Nanobody designs against a Streptomyces DUF4982 domain-containing protein

The target is a DUF4982 domain-containing protein from Streptomyces: MGPRHHFHLDARGHSVTVNVEGRRRGAVELLIDGKETGRADLRGRRPLLLCGELPTDPPVTVTVDVTLEPGAPRCVAVIDGAATPMPARPF

The starting nanobody, numbered sequentially along its chain, is: QVQLQESGGGLVQAGGSLRLSCAASGSISSIDGPGWYRQAPGKQREFVAISLPHRTYYAGSVKGRFTISRDNAKNTVYLQMNSLEPEDTAVYYCNVESARNEYWGQGTQVTVSA

Backbone model:
């Protein structure tokens, strides 16, 4: 049971969620409309990029950049080349 | 515990340049994830730029014209704004994190005349 962080935004009528469990030894999950479409281990201090798609017509690529350190975890979504910081959400 | 003060705003003609500064004071151990946001009258605050340890991101509307930078020795964050357009008129706010707490400045007005 490590720290858990939850980031969320709505884009193009769909939900984008990033869940982070733990810090250096945890996992990151990317969910589109509540369905997990990506996952990675958050090992060491490496920046982590995860990719998914919004199910639009045509589909739009979503890239999330997850940074755990220094400071509190941060998440930036890039959608159609436009970057948006993702707000953290309470459980 | 940390205070942020923006400066460098003002009135400028379209095509001009301004450099905004955000000086952090108080009990500062570090400046993490420095960023700039702006709010035009009657609109929601929008993202402009953020500097992460591995990558810098810009809003699409300012990419190529604005550059975020920092001077860690002075605990100061900058936004260089070139090729300003009337649509860039807004109050600009800096945002930083220090010791896992988020801080915002009071804002500095930028007005770009045609």
């Amino acid at each position: 049971m490590g720290p858990r962080h939850h980031f969320h935004l709505d884009a193009r009528g769909h939900s984008v969620t990033v869940n982070v469990e733990g810090r250096r030894r945890g996992a990151v999950e990317l969910l589109i409309d509540g369905k997990e479409t990506g996952r990675a281990d958050l090992r060491g201090r490496r920046p982590l990029l995860l990719c998914g798609e919004l199910p639009t017509d045509p589909p739009v690529t979503v890239t999330v950049d997850v940074t755990l350190e220094p400071g509190a975890p941060r998440c930036v979504a890039v959608i159609d080349g436009a970057a948006t910081p993702m707000p953290a959400r309470p459980f | 515990q940390v205070q942020l003060q923006e400066s460098g705003g003002g009135l400028v003609q379209a095509g001009g340049s301004l450099r905004l500064s955000c000086a952090a004071s108080g009990s500062i151990s570090s400046i993490d994830g420095p960023g700039w946001y702006r709010q035009a009258p009657g609109k929601q605050r929008e993202f402009v730029a953020i500097s992460l340890p591995h990558r810098t991101y810009y809003a699409g509307s300012v990419k190529g014209r604005f550059t975020i930078s920092r001077d860690n020795a002075k605990n100061t964050v900058y936004l260089q704004m070139n090729s300003l357009e009337p649509e860039d008129t807004a109050v600009y706010y800096c945002n930083v994190e220090s010791a896992r707490n988020e801080y915002w400045g009071q804002g500095t007005q930028v007005t770009v005349s045609a």

All structures and binding outcomes here are computed predictions, and none has been measured.

Problem: The starting nanobody is the first reference. Its CDR2 residue L52 lightly touches target T67, R74 and V76. Would you keep the L52→S design or drop it?

Solution: Drop it; predicted binding suffers greatly. The design has no reliable placement on the target. Serine is small and polar, so leucine may supply nonpolar bulk that matters more than its light contacts suggest.

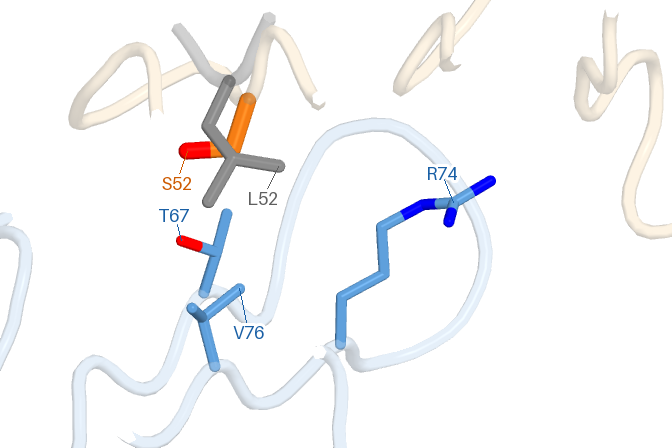
L52→S is laid onto the reference pose, with the old side chain gray, the new one orange, and target T67, R74 and V76 blue. Dashes in these pictures mark polar contacts in a single prediction; the discussion ignores those that don't recur across predictions.

Problem: In the binder's CDR1, D32 rests against target P70. Does D32→Y compromise binding relative to the reference?

Solution: Yes, it severely compromises predicted binding, and D32 stays. No convincing complex forms. Aromatic rings often pack well on proline, so the known contact does not explain the loss.

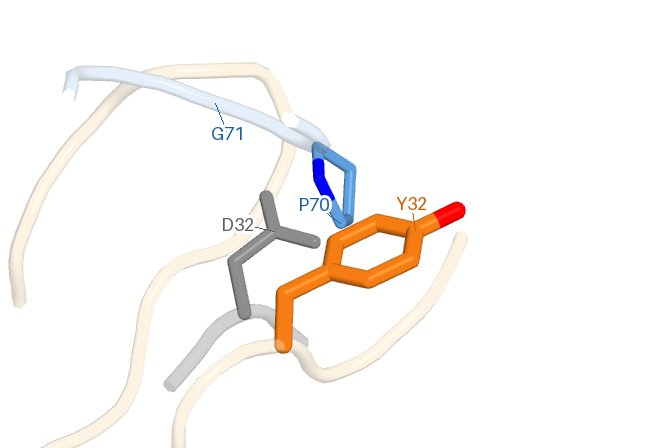
D32→Y is shown with target P70 and G71.

Problem: Binder D32 lies against target P70. In CDR2, P53 meets target T67, R55 grazes target L49 and D65, and Y58 grazes target A83. Is binding preserved, improved or reduced following D32→N, P53→R, R55→I and Y58→E?

Solution: Predicted binding is greatly reduced, and the reference stands. The new contacts are uncertain. Losing a rigid proline while rearranging charges may unsettle CDR2, but no single change can be blamed.

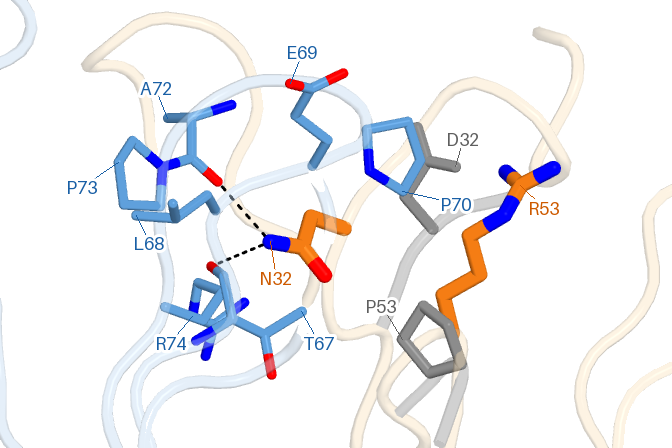
D32→N and P53→R are shown with target residues including T67, P70 and R74.

Problem: Binder D32 contacts target P70, L52 skims target T67, R74 and V76, and CDR3 residue R100 leans on target A72. If the binder carried D32→E, L52→I and R100→Y, would its binding get stronger?

Solution: No, it is predicted to weaken sharply, so none is kept. The binder finds no dependable position. Two changes are conservative, but their altered shapes, or the loss of arginine's charge, could still disturb the fit.

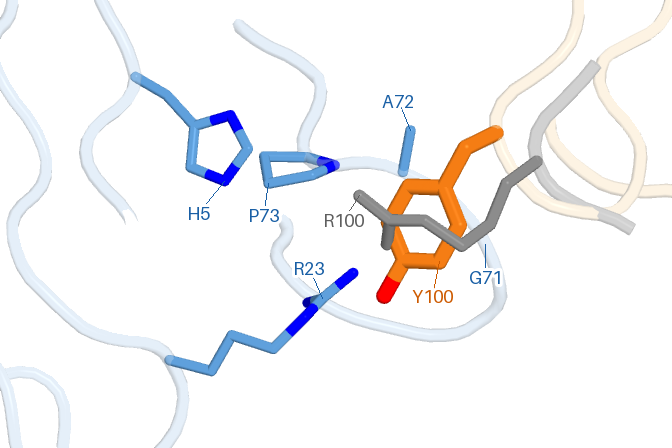
R100→Y is laid onto the reference pose near target H5, R23, G71, A72 and P73.

Problem: The binder's CDR2 residue I50 makes slight contact with target R74 and V76. Is I50→V likely to make the binder stickier?

Solution: No, it is predicted to be far less sticky, and I50 stays. No trustworthy bound arrangement emerges. Valine is just one carbon smaller, which suggests that this position needs a certain nonpolar reach.

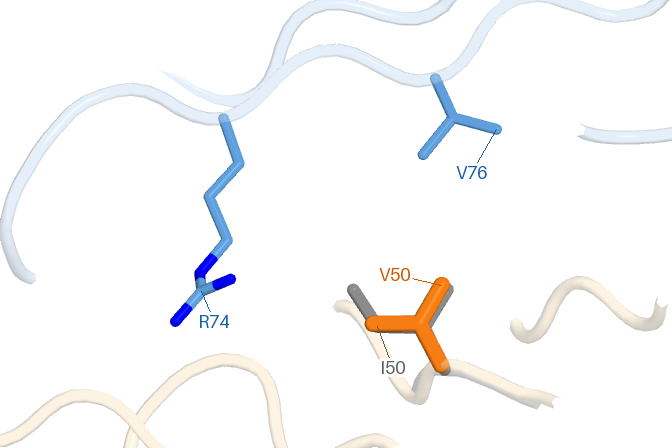
I50→V is shown with target R74 and V76.

Problem: G33, in the binder's CDR1, only just reaches target R74. Would you keep the G33→D design or drop it?

Solution: Drop it; predicted binding suffers. An acid beside arginine might seem to promise a salt bridge, but the design has no reliable pose. Aspartate may be poorly oriented here, or repelled by binder E97, which already pairs with that arginine.

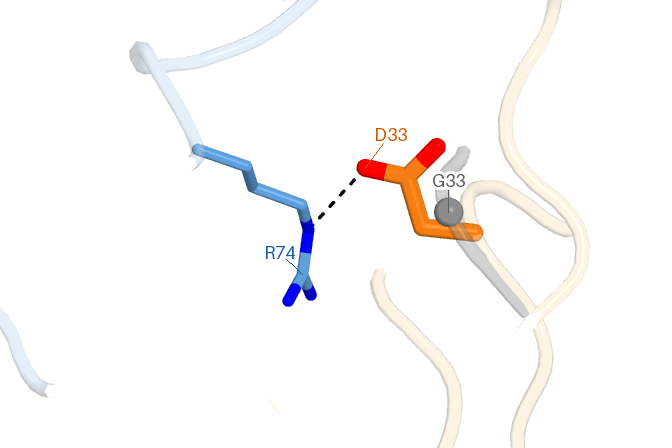
G33→D is shown with target R74.

Problem: Binder D32 and P53 sit against target P70 and T67, respectively. Binder L52 brushes target T67, R74 and V76, while binder R55 brushes target L49 and D65. Do D32→Q, L52→Y, P53→F and R55→S compromise binding?

Solution: Yes, predicted binding falls steeply, and the reference is unchanged. The complex is too uncertain to assign contacts. Adjacent aromatic rings may crowd CDR2, although their effect cannot be separated from the other changes.

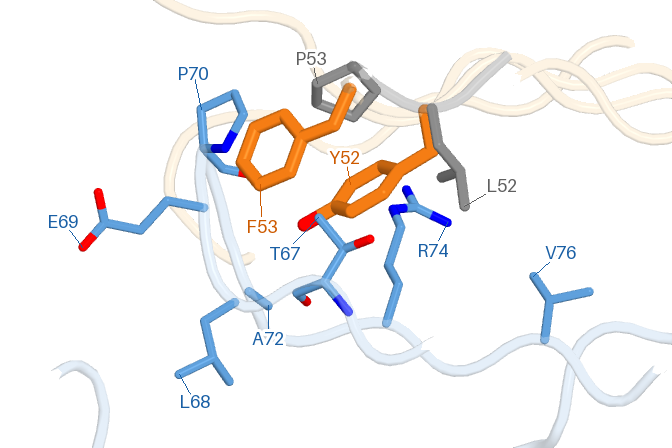
P53→F and L52→Y are laid onto the reference pose near target residues including T67, P70, R74 and V76.

Problem: Binder L52 skims target T67, R74 and V76, P53 meets target T67, and Y58 grazes target A83. Binder V96, in CDR3, has no lasting contact. Is binding preserved, improved or reduced following L52→K, P53→D, Y58→R and V96→I?

Solution: It is greatly reduced in the prediction, and all four are discarded. No credible docking emerges. The new CDR2 charges may be costly to bury without well-placed partners.

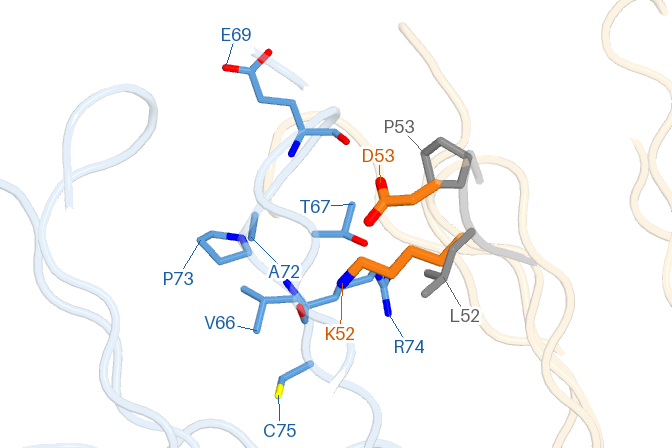
L52→K and P53→D are laid onto the reference pose near target residues including T67, E69 and R74.

Problem: Binder D32 contacts target P70, G33 grazes target R74, and P53 meets target T67. Binder E97 lies against target G71 and A72, hydrogen-bonds to the A72 backbone and forms a salt bridge with target R74. With D32→F, G33→A, P53→G and E97→D, would binding get stronger?

Solution: Yes, predicted binding gets much stronger, and this design becomes the reference. F32 rests on target P70, A33 presses against target R74, and G53 has no steady contact. D97 retains the hydrogen bond and salt bridge with less packing. Binder I50 now packs against target R74, while binder R55 replaces H54 against target P47 and hydrogen-bonds to target T67. Better packing around the target arginine and a more flexible CDR2 may both help, but the credit belongs to the set.

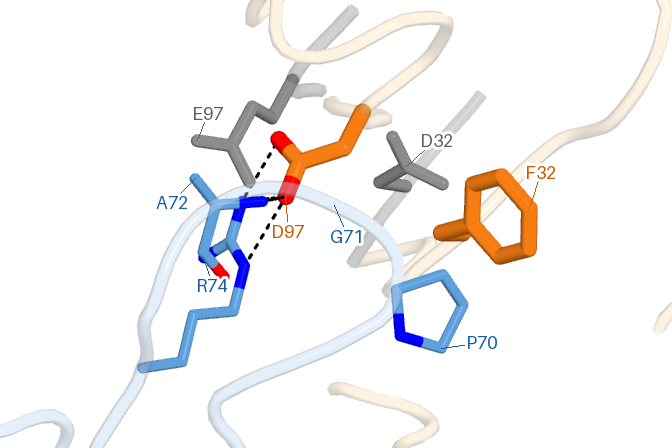
E97→D and D32→F are shown with target P70, G71, A72 and R74.

Problem: Binder F32 rests on target P70. Target R74 packs against binder A33, hydrogen-bonds to CDR3 residue N95 and pairs with binder D97, which also bonds to the target A72 backbone. Are F32→S, A33→F, N95→D and D97→E likely to make the binder stickier?

Solution: No, it is predicted to be less sticky, and the reference holds. F33 spreads over target T67, E69, P70 and R74, and E97 keeps both polar links, but S32 only grazes the target and D95 loses contact. Binder L52 gains packing on target V76, while the recent gains at binder I50 and R55 vanish. The ring at 33 may shift the neighboring contacts.

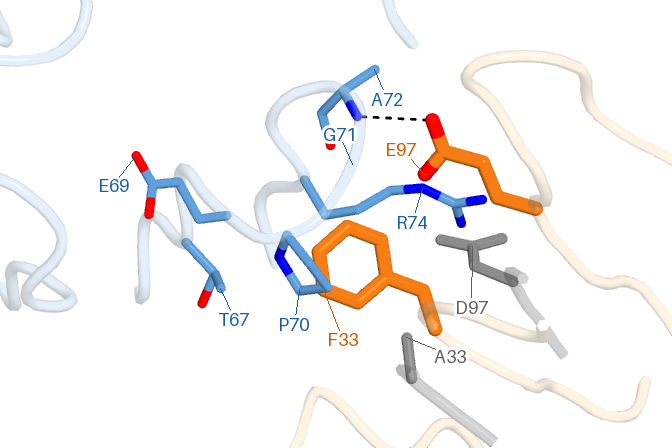
A33→F and D97→E are shown with target residues including T67, P70, A72 and R74.

Problem: In CDR2, binder Y58 shares a backbone-to-backbone hydrogen bond with target A83. Would you keep the Y58→F design or drop it?

Solution: Keep it; predicted binding improves, making this the reference. The backbone bond survives, as it needs no side-chain hydroxyl, and binder D97 gains packing against target G71 and A72. A subtle repositioning is possible, but the contacts at 58 do not explain the gain.

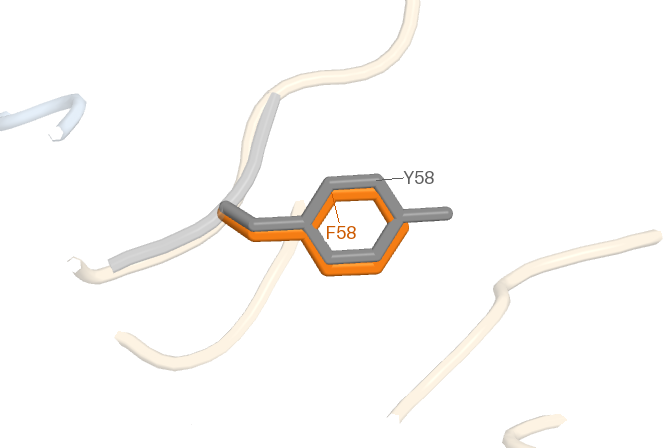
Y58→F is shown with no target residue close enough to draw.

Problem: Binder I50 packs against target R74, and L52 skims target D65, T67, R74 and V76. Binder D97 engages target G71, A72 and R74, while R100 brushes the target loop from L68 to A72. Do I50→F, L52→F, D97→N and R100→S compromise binding?

Solution: Yes, predicted binding is badly compromised, and none carries forward. There is no dependable pose. The rings may crowd the target's strands, and neutral asparagine cannot form the salt bridge, but neither cause is isolated.

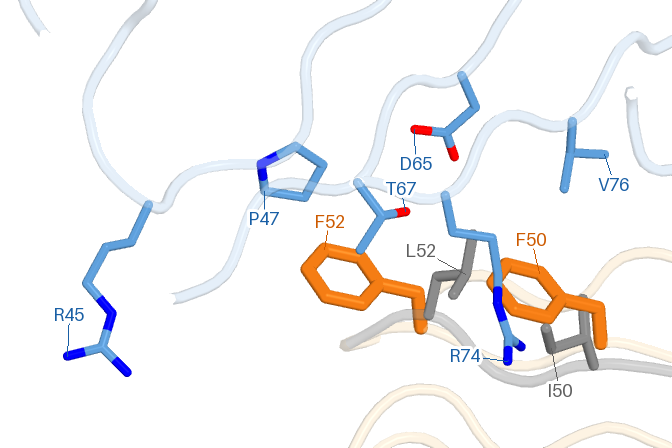
L52→F and I50→F are shown with target residues including D65, T67, R74 and V76.

Problem: S29, in the binder's CDR1, has no regular contact. Binder I50 packs against target R74, and binder N95 hydrogen-bonds to it. Is binding preserved, improved or reduced following S29→G, I50→L and N95→S?

Solution: Predicted binding is improved, and this design becomes the reference. G29 and S95 make no steady contact, L50 only brushes target R74 and V76, and binder D97 loses its packing on target A72. These thinner contacts do not explain the gain. Leucine does preserve the bulk that valine lacks, which may be why it is tolerated.

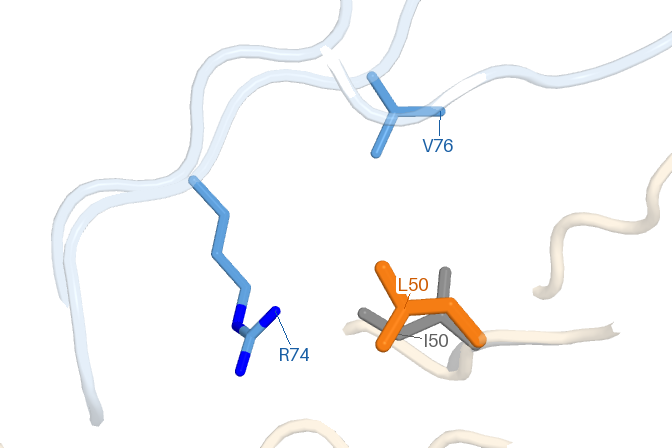
I50→L is shown with target R74 and V76.

Problem: In CDR2, binder Y57 hydrogen-bonds to target D65 and lies across target D65, V76, V78 and A83, while binder F58 bonds to the A83 backbone. Binder D97 engages target G71, A72 and R74, and R100 grazes the target loop around G71. With Y57→D, F58→L, D97→L and R100→F, would binding get stronger?

Solution: No, it is predicted to weaken greatly, and the reference stays. No convincing complex remains. Aspartate at 57 would remove a broad packing surface and face an acidic target residue, while leucine at 97 cannot form a salt bridge. Either could contribute.

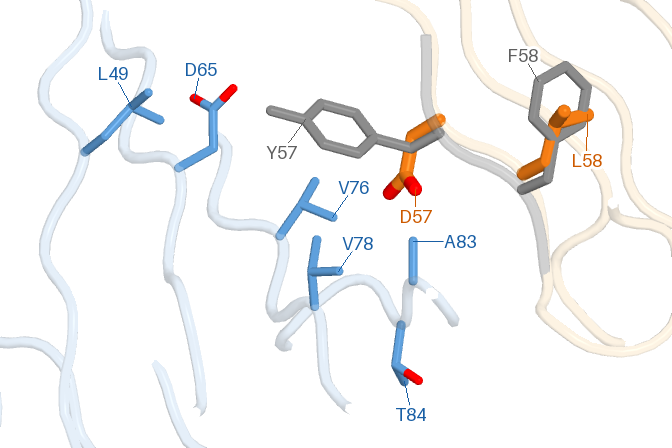
Y57→D and F58→L are laid onto the reference pose near target residues including D65, V76, V78 and A83.

Problem: The binder's CDR2 residue A59 lightly touches target A83. Is A59→Q likely to make the binder stickier?

Solution: No, it is predicted to be less sticky, so A59 stays. Glutamine makes the same faint contact, and binder framework residue K63 loses its packing against target G81. The longer side chain may nudge this edge of the interface apart.

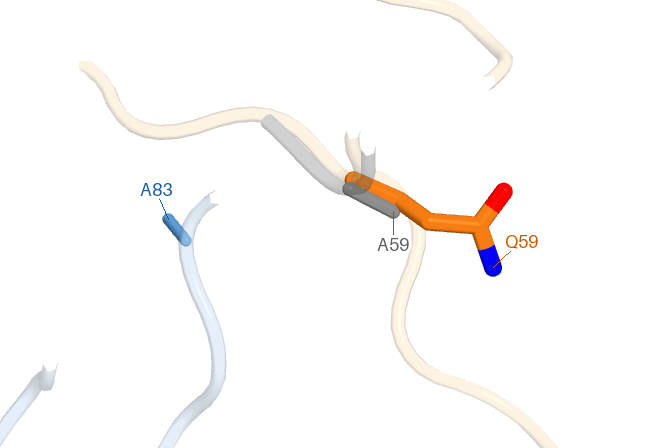
A59→Q is shown with target A83.

Problem: Binder D97 rests against target G71, hydrogen-bonds to the target A72 backbone and forms a salt bridge with target R74. Would you keep the D97→E design or drop it?

Solution: Drop it; predicted binding suffers. Glutamate retains those contacts and adds packing on target A72, but binder E102 loses its own salt bridge to target R74. The shorter aspartate probably lets both acids share the arginine.

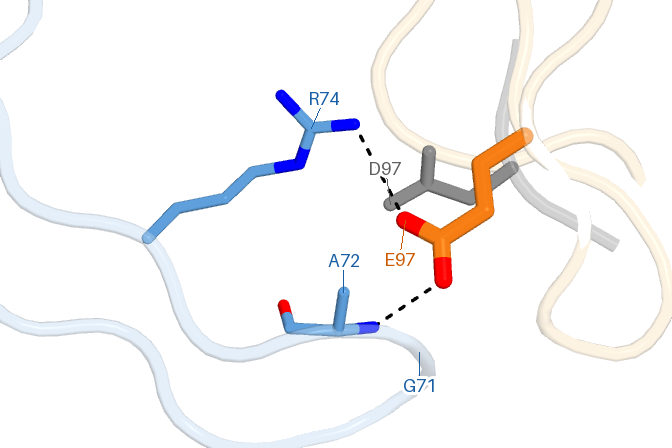
D97→E is shown with target G71, A72 and R74.

The best design carries S29→G, D32→F, G33→A, I50→L, P53→G, Y58→F, N95→S and E97→D. It has a confidently modelled interface and is predicted to bind far better than the start. Its sequence is: QVQLQESGGGLVQAGGSLRLSCAASGSIGSIFAPGWYRQAPGKQREFVALSLGHRTYFAGSVKGRFTISRDNAKNTVYLQMNSLEPEDTAVYYCSVDSARNEYWGQGTQVTVSA

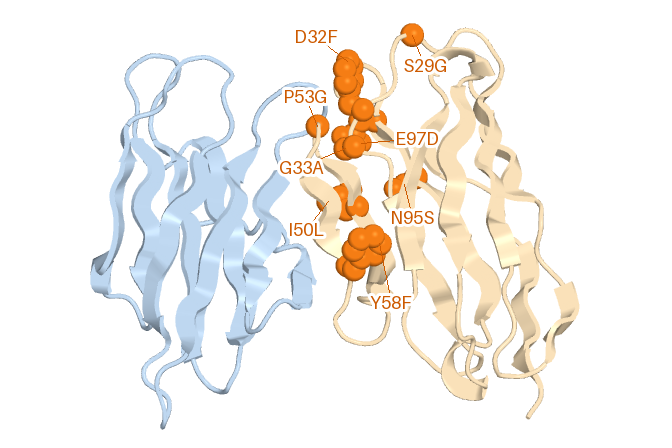
The whole final complex is shown with the target pale blue, the binder pale orange, and side chains that differ from the start as orange spheres.

The predictions favor a binder that surrounds target R74 with a short acid at 97, a second acid at 102 and a small alanine at 33. Binder F32 covers target P70, although it succeeds only alongside other changes and tyrosine alone fares poorly there.

Along the target's strands, the favored binder uses the ring and hydroxyl of Y57 to cover target V76, V78 and A83 and bond to target D65. Its positively charged R55 pairs with target D65 and contacts target T67 and P47. Its aromatic F47 covers target A83 and P85, its K63 bonds to the target G81 backbone, and phenylalanine is preferred to tyrosine at its position 58.

The predictions also favor leucine at binder positions 50 and 52, with glycine at 53 as part of a combination. They disfavor valine at 50, serine at 52, aspartate at 33, glutamine at 59 and glutamate at 97, as well as combinations that load positions 50 to 53 with rings or charges or remove the acid at 97.